The target was a putative conserved small protein from Congregibacter.

Target sequence: MADSPEREQRRADFLAQTARIPFAELQRYFAAGRLVLVSDDLDLIEVAVQLSEDNAPQFEAWLQDGLLGGVSDELATRWLVDEGMLWAVVADPWVLVQLRDAGAGAAAPDV

Starting nanobody, numbered sequentially along its chain: QVQLQESGGGLVQPGGSLRLSCAASGSIISNAIVGWYRQAPGKQREPVAISYTERLISYAEPVKGRFTISRDNAQNKVYLQMNSLKPEDTAVYYCWLRLFFPVSESWGQGTQVTVSS

Modelled complex:
Amino acid sequence: MADSPEREQRRADFLAQTARIPFAELQRYFAAGRLVLVSDDLDLIEVAVQLSEDNAPQFEAWLQDGLLGGVSDELATRWLVDEGMLWAVVADPWVLVQLRDAGAGAAAPDV
Amino acid sequence: QVQLQESGGGLVQPGGSLRLSCAASGSIISNAIVGWYRQAPGKQREPVAISYTERLISYAEPVKGRFTISRDNAQNKVYLQMNSLKPEDTAVYYCWLRLFFPVSESWGQGTQVTVSS
């Protein structure tokens, strides 16, 4: 089923602002409780789009299934030591992050 | 640690209204998921209204159109406006808050709502 032109534009906008950045540069968002870890099973941009469209049922389902969640203290410490790189996109009030790297160990969101 | 304190419960006749209030301390609610759960005697605790963001809100089907969750980020409070109350709304209502950091879940002590003629 084809997306509306408005949704395709939103996807493009989120994709354009998506960046791969060191966790160290995300620490202020982590400390503020704004950082949301997205499972490698999900498309980061699709999560951002669904948040922007106020899709509460989908967001709730992802949280319940453990596909979205917080970053644990243990994982944050590991990423600081290992200089972990994360894909990041802003979907206000959240900063969504994903480790999605074939060479890096994946971490499950902490629910 | 986060502490939640409910108020506003009580006895009300069917068709009446109540406004529940929840004061949060130990964390800022603007970055939290907040909500209300309820538990009737002999039943499981169930979600009533969850505010994932100020705009991303989920209501349980039996309360849609009758209950409204809202926030006051400046006073760090969460509200539940309950209109057109029915006897089946009788329960203990719990304020609930979830943080992504530190990853945690917090509950209030509960406030009794009784809808009876």

All structures and binding effects here were predicted from computer-built interfaces, and none was measured.

The first trial made the swap F101Y in the binder's CDR3, and computed binding went up. The phenylalanine had rested against the target's F30, A31 and D73. Tyrosine kept those contacts and added a hydrogen bond to D73. The likely advantage was its hydroxyl, which gave the acidic side chain a partner without disturbing the ring's fit. This design became the template.

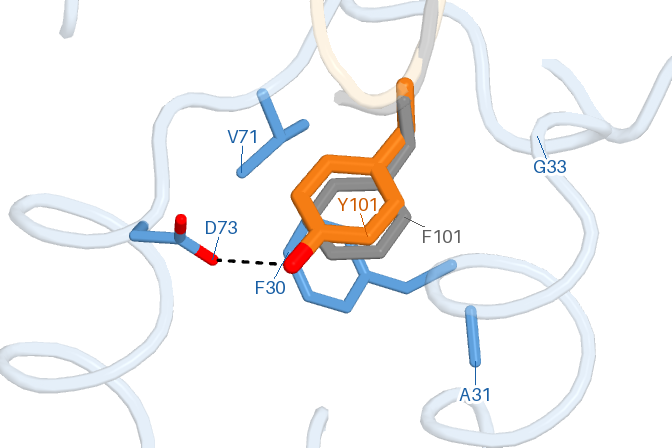
F101Y beside target F30, A31 and D73, with the old side chain gray, the new one orange and the target's residues blue. Throughout, dashed lines are the polar contacts of just the one model drawn; only those that persist from model to model count as bonds in the text.

Trial 2 paired Y52R with R55I in CDR2, and computed binding fell sharply. Y52 had lain against the target's F59, E60 and L63 and hydrogen-bonded to E60, while R55 had formed a salt bridge with target D54. The variant could not be placed reliably on the target. Losing an aromatic ring and a charge pair together may explain this, but their shares could not be separated.

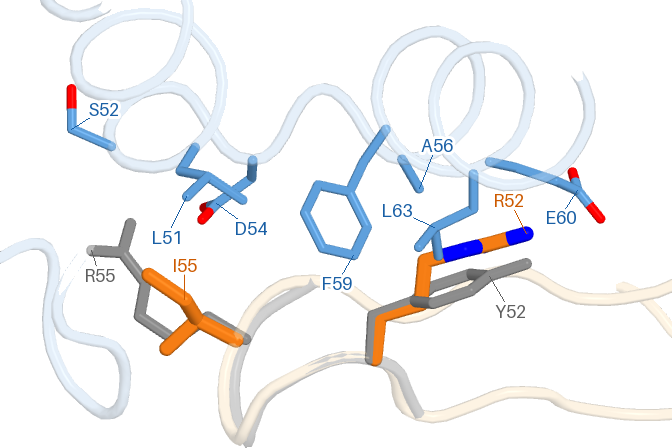
Y52R and R55I, overlaid on the template's pose, near target D54, F59, E60 and L63.

With N31H in CDR1, trial 3 left computed binding about level. Like asparagine, histidine hydrogen-bonded to the backbone of target A32 and leaned on target R34. Both can donate a hydrogen bond, which probably made them interchangeable here. The template kept N31.

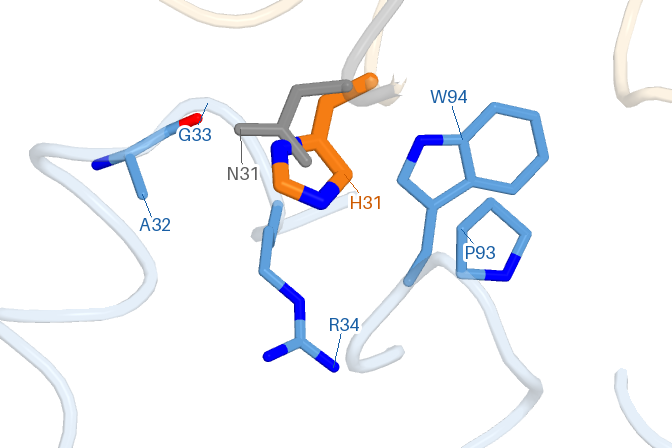
N31H with target A32, G33 and R34.

Trial 4 combined S30R in CDR1 with L99S in CDR3, and computed binding rose. Binder position 30 only grazed target P93 before and after, and position 99 had no stable target contact in either form. Elsewhere, binder N31 gained a backbone hydrogen bond to target W94, and V103 lost touch with target D110. The loops may have settled differently, but the swapped residues' own contacts did not explain the gain. Both swaps entered the template.

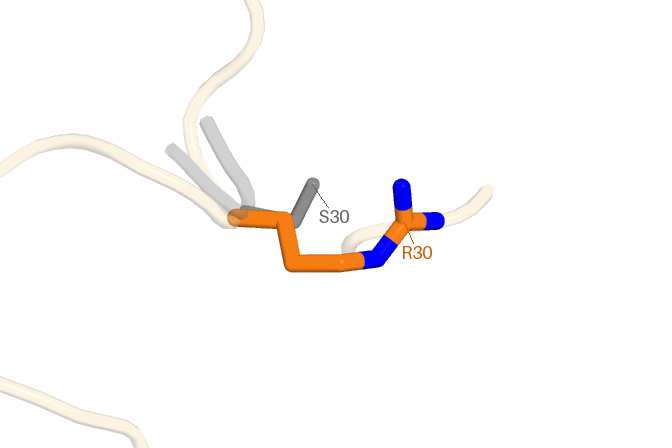
S30R, with no target residue near enough to be drawn.

The CDR3 swaps Y101W and V103S lowered computed binding in trial 5. Tryptophan still met target F30 and A31 and hydrogen-bonded to D73, but it no longer nestled against that aspartate. Serine gave up valine's contact with target G70, and N31's backbone bond to target W94 disappeared. A hydrogen bond to D73 was thus not enough to protect this pair, which was dropped.

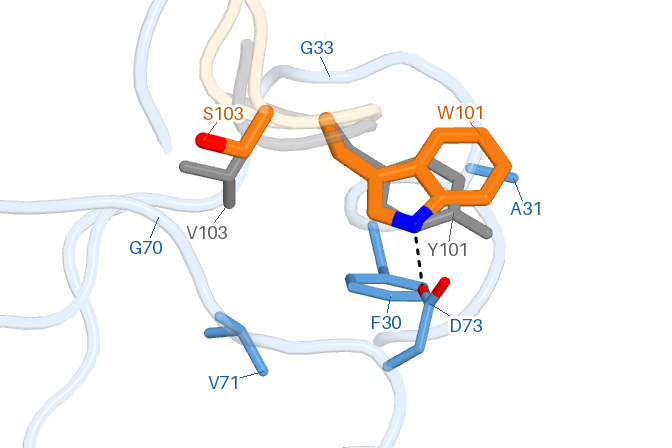
Y101W and V103S near target F30, A31, G70 and D73.

In trial 6, I33D in CDR1 and Y101F sent computed binding far down. I33 had touched target W94, and Y101 had supplied the bond to target D73. No dependable arrangement of the complex emerged. Since the starting design had docked with F101, suspicion fell on putting a charge against tryptophan's largely nonpolar ring, although I33D was never tried alone.

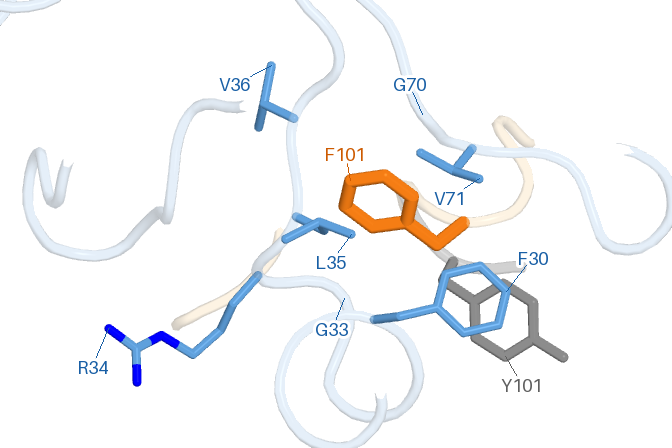
Y101F, overlaid on the template's pose, with target F30, G33, V36 and G70.

Trial 7 introduced F100A and V103G, and computed binding dropped steeply. F100 had reached the target's V36, L63, G69, G70 and W94, with V103 also lying on G70. Glycines leave the backbone exposed, so a flat ring can approach closely there. Trimming both side chains presumably removed much of this hydrophobic cover, and the variant's position on the target became uncertain.

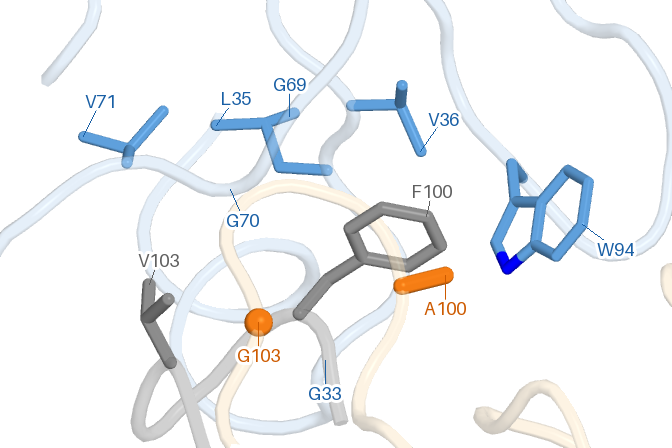
F100A and V103G, overlaid on the template's pose, with target V36, G69, G70 and W94.

Computed binding went down with R55Y in trial 8. Arginine had lain along target D54 and formed a salt bridge with it, whereas the uncharged tyrosine hardly reached it. Binder Y52 picked up a contact with target A56, apparently too little to compensate. The template kept R55.

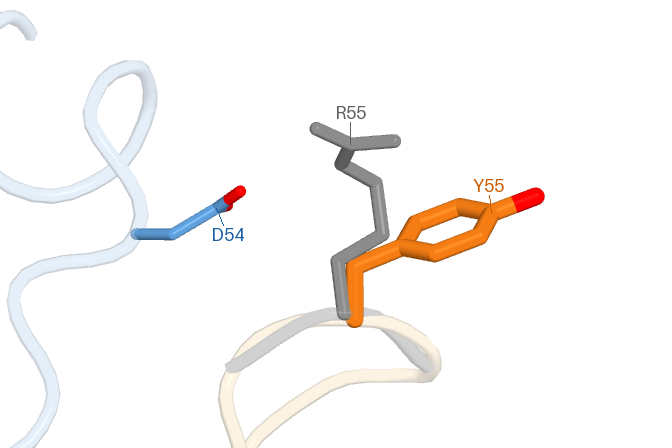
R55Y beside target D54.

Trial 9, I57L in CDR2, made little difference to computed binding. Both isomers merely brushed target A56, so moving the side chain's branch had little to act on. The swap was not kept.

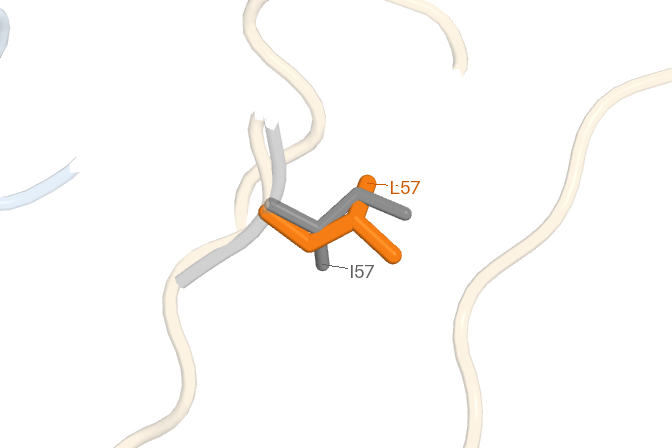
I57L, with no target residue within drawing range.

T53A and L56M came together in CDR2 for trial 10, and computed binding climbed. Alanine kept threonine's contact with target P93 but lost the one with W94. Methionine retained leucine's contacts with target D54, N55, A56 and F59, and its longer, flexible chain also reached L51. Binder Y52 gained a contact with target A56 and a backbone hydrogen bond to W94, while N31 lost its own bond to W94. R55 also let go of target D54, so that salt bridge was dispensable in this arrangement. A closer fit of CDR2 plausibly outweighed the losses, though neither swap could be credited alone. This became the template.

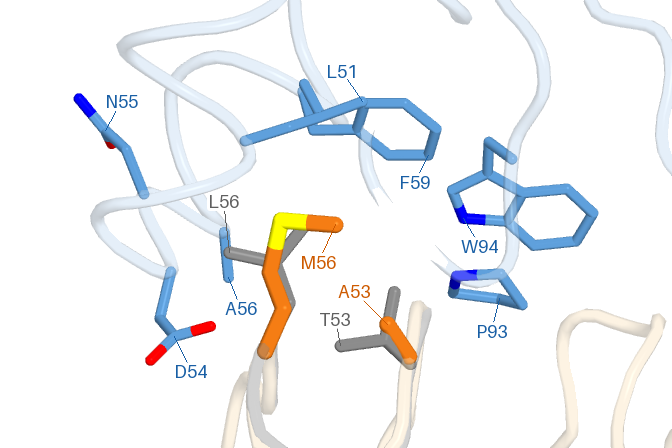
L56M and T53A among target L51, D54, F59, P93 and W94.

In trial 11, M56Y brought computed binding down a long way. Tyrosine hydrogen-bonded to the backbone of target L51 and D92 and still touched L51 and D54, but it abandoned N55, A56 and F59. The rigid ring seemed unable to follow the surface that methionine had covered, and new hydrogen bonds did not make up for that. M56 stayed.

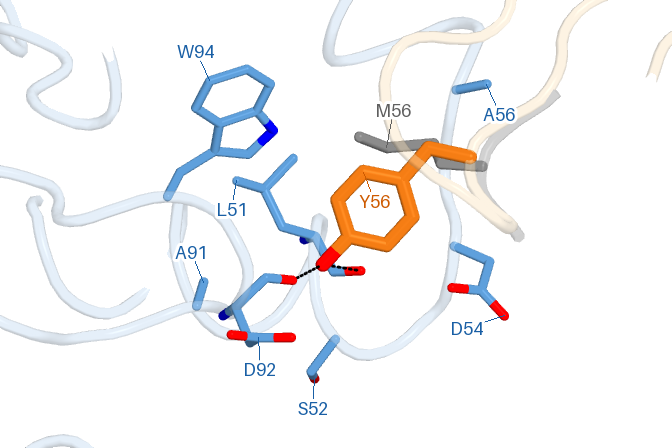
M56Y with target L51, D54, A56 and D92.

Trial 12 tried A32L in CDR1 with V103I, and computed binding was essentially unchanged. Binder position 32 only skimmed target W94 at either size. Isoleucine held on to target G70 and traded valine's contact with D110, present again in this template, for one with S72. This looked like an even exchange, and neither swap was adopted.

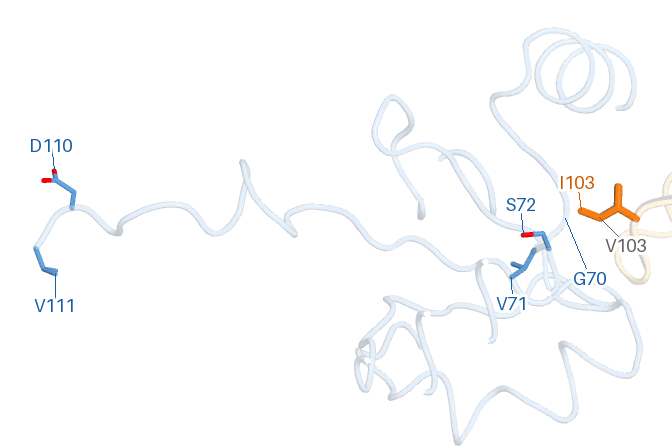
V103I near target G70, S72 and D110.

For Y101L with V103I in trial 13, computed binding declined. Leucine still touched target F30 and A31 but lost both the contact and the hydrogen bond with D73. I103 made the same trade as before. Its neutral showing in trial 12 pointed to position 101 as the likelier cause.

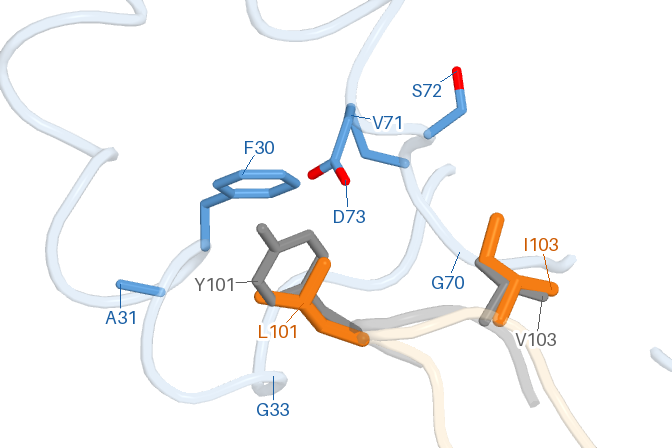
Y101L and V103I with target F30, A31, G70, S72 and D73.

Trial 14 made Y101L alone, and computed binding went down. Again the contacts with target F30 and A31 survived while those with D73 vanished. This swap was therefore sufficient for a loss, probably because leucine is shorter than tyrosine and has no polar tip. The template kept Y101.

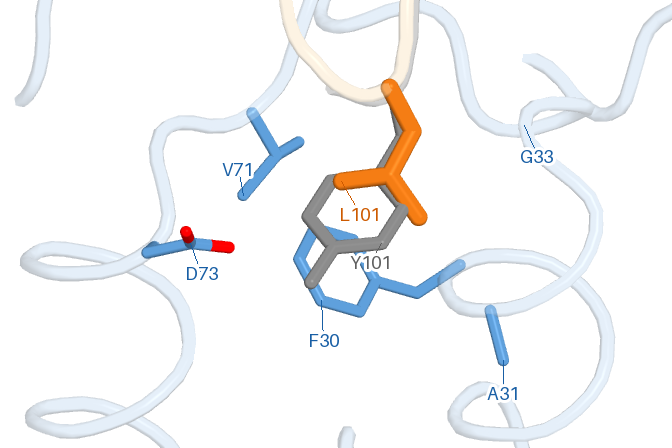
Y101L beside target F30, A31 and D73.

A large fall in computed binding followed R30Y and Y101F in trial 15. Binder R30 had only grazed target D92 and P93, whereas tyrosine settled against P93. F101 kept the ring's contacts with target F30, A31 and D73 but could not hydrogen-bond. The missing bond fitted trial 1, yet the contacts did not account for so large a drop, and R30Y may have contributed. Both were discarded.

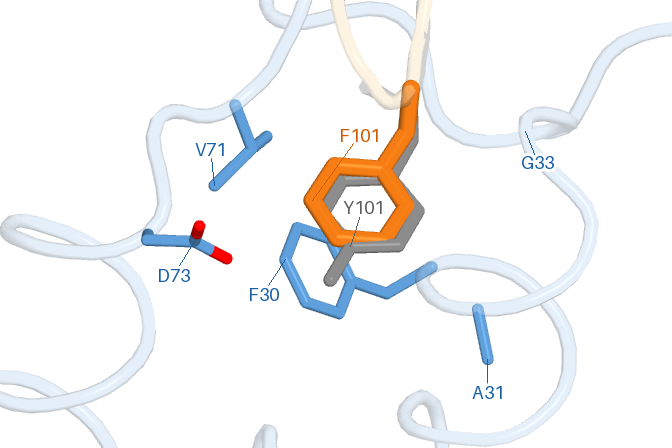
Y101F with target F30, A31 and D73.

Trial 16 joined M56L to Y101N, and computed binding decreased. Leucine gave up methionine's reach to target L51. Asparagine touched target F30 and G33 but lost A31 and D73, suggesting that a polar group needed a long enough side chain to deliver it. Either swap could have been costly, and the template stood.

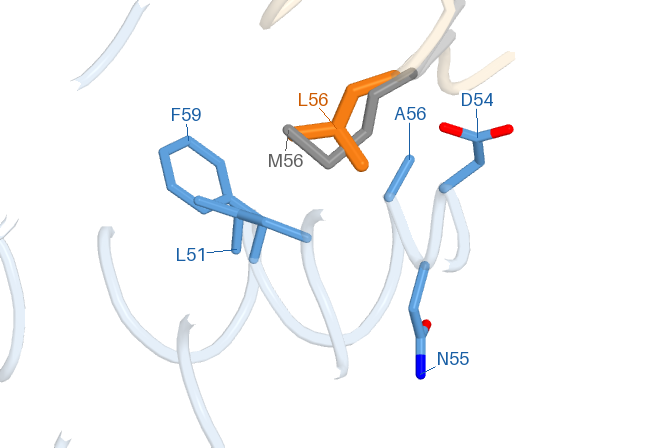
M56L among target L51, D54, N55, A56 and F59.

The best design came from trial 10 and carried S30R, T53A, L56M, L99S and F101Y. Its computed binding was far above that of the starting nanobody, and its interface was predicted with confidence.

Final sequence: QVQLQESGGGLVQPGGSLRLSCAASGSIIRNAIVGWYRQAPGKQREPVAISYAERMISYAEPVKGRFTISRDNAQNKVYLQMNSLKPEDTAVYYCWLRSFYPVSESWGQGTQVTVSS

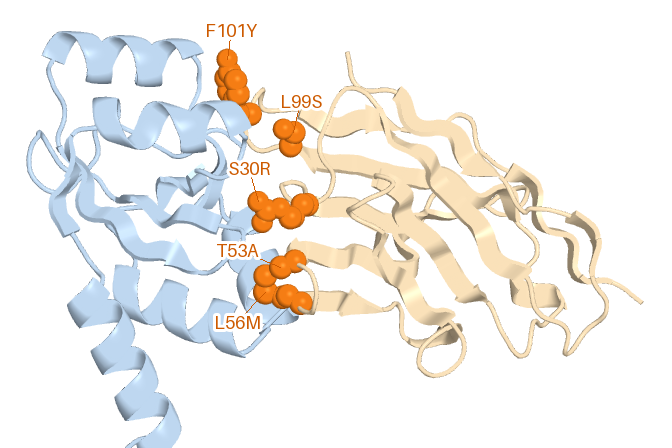
The whole final complex, with the target pale blue, the binder pale orange and the side chains that differ from the start shown as orange spheres.

Against this target, the predictions favored a binder that gripped through CDR2 and CDR3. The clearest preference was for tyrosine at binder position 101, with its ring against target F30 and A31 and its hydroxyl toward D73. At position 56 the best design used a flexible, nonpolar methionine to span target L51 to F59, next to a small alanine at 53. Aromatic F100 covered the patch around target V36, G70 and W94, and Y52 lay along the helix bearing F59, E60 and L63, though both were replaced only in paired swaps. Position 31 accepted asparagine or histidine as a partner for the backbone of target A32, and position 103 accepted valine or isoleucine over target G70.

The predictions argued against tyrosine at binder position 56, and at 55 while the salt bridge was in place, and against giving up the link from 101 to target D73. With less certainty, they also disfavored a charge at binder position 33 and shrinking the side chains at 100 and 103.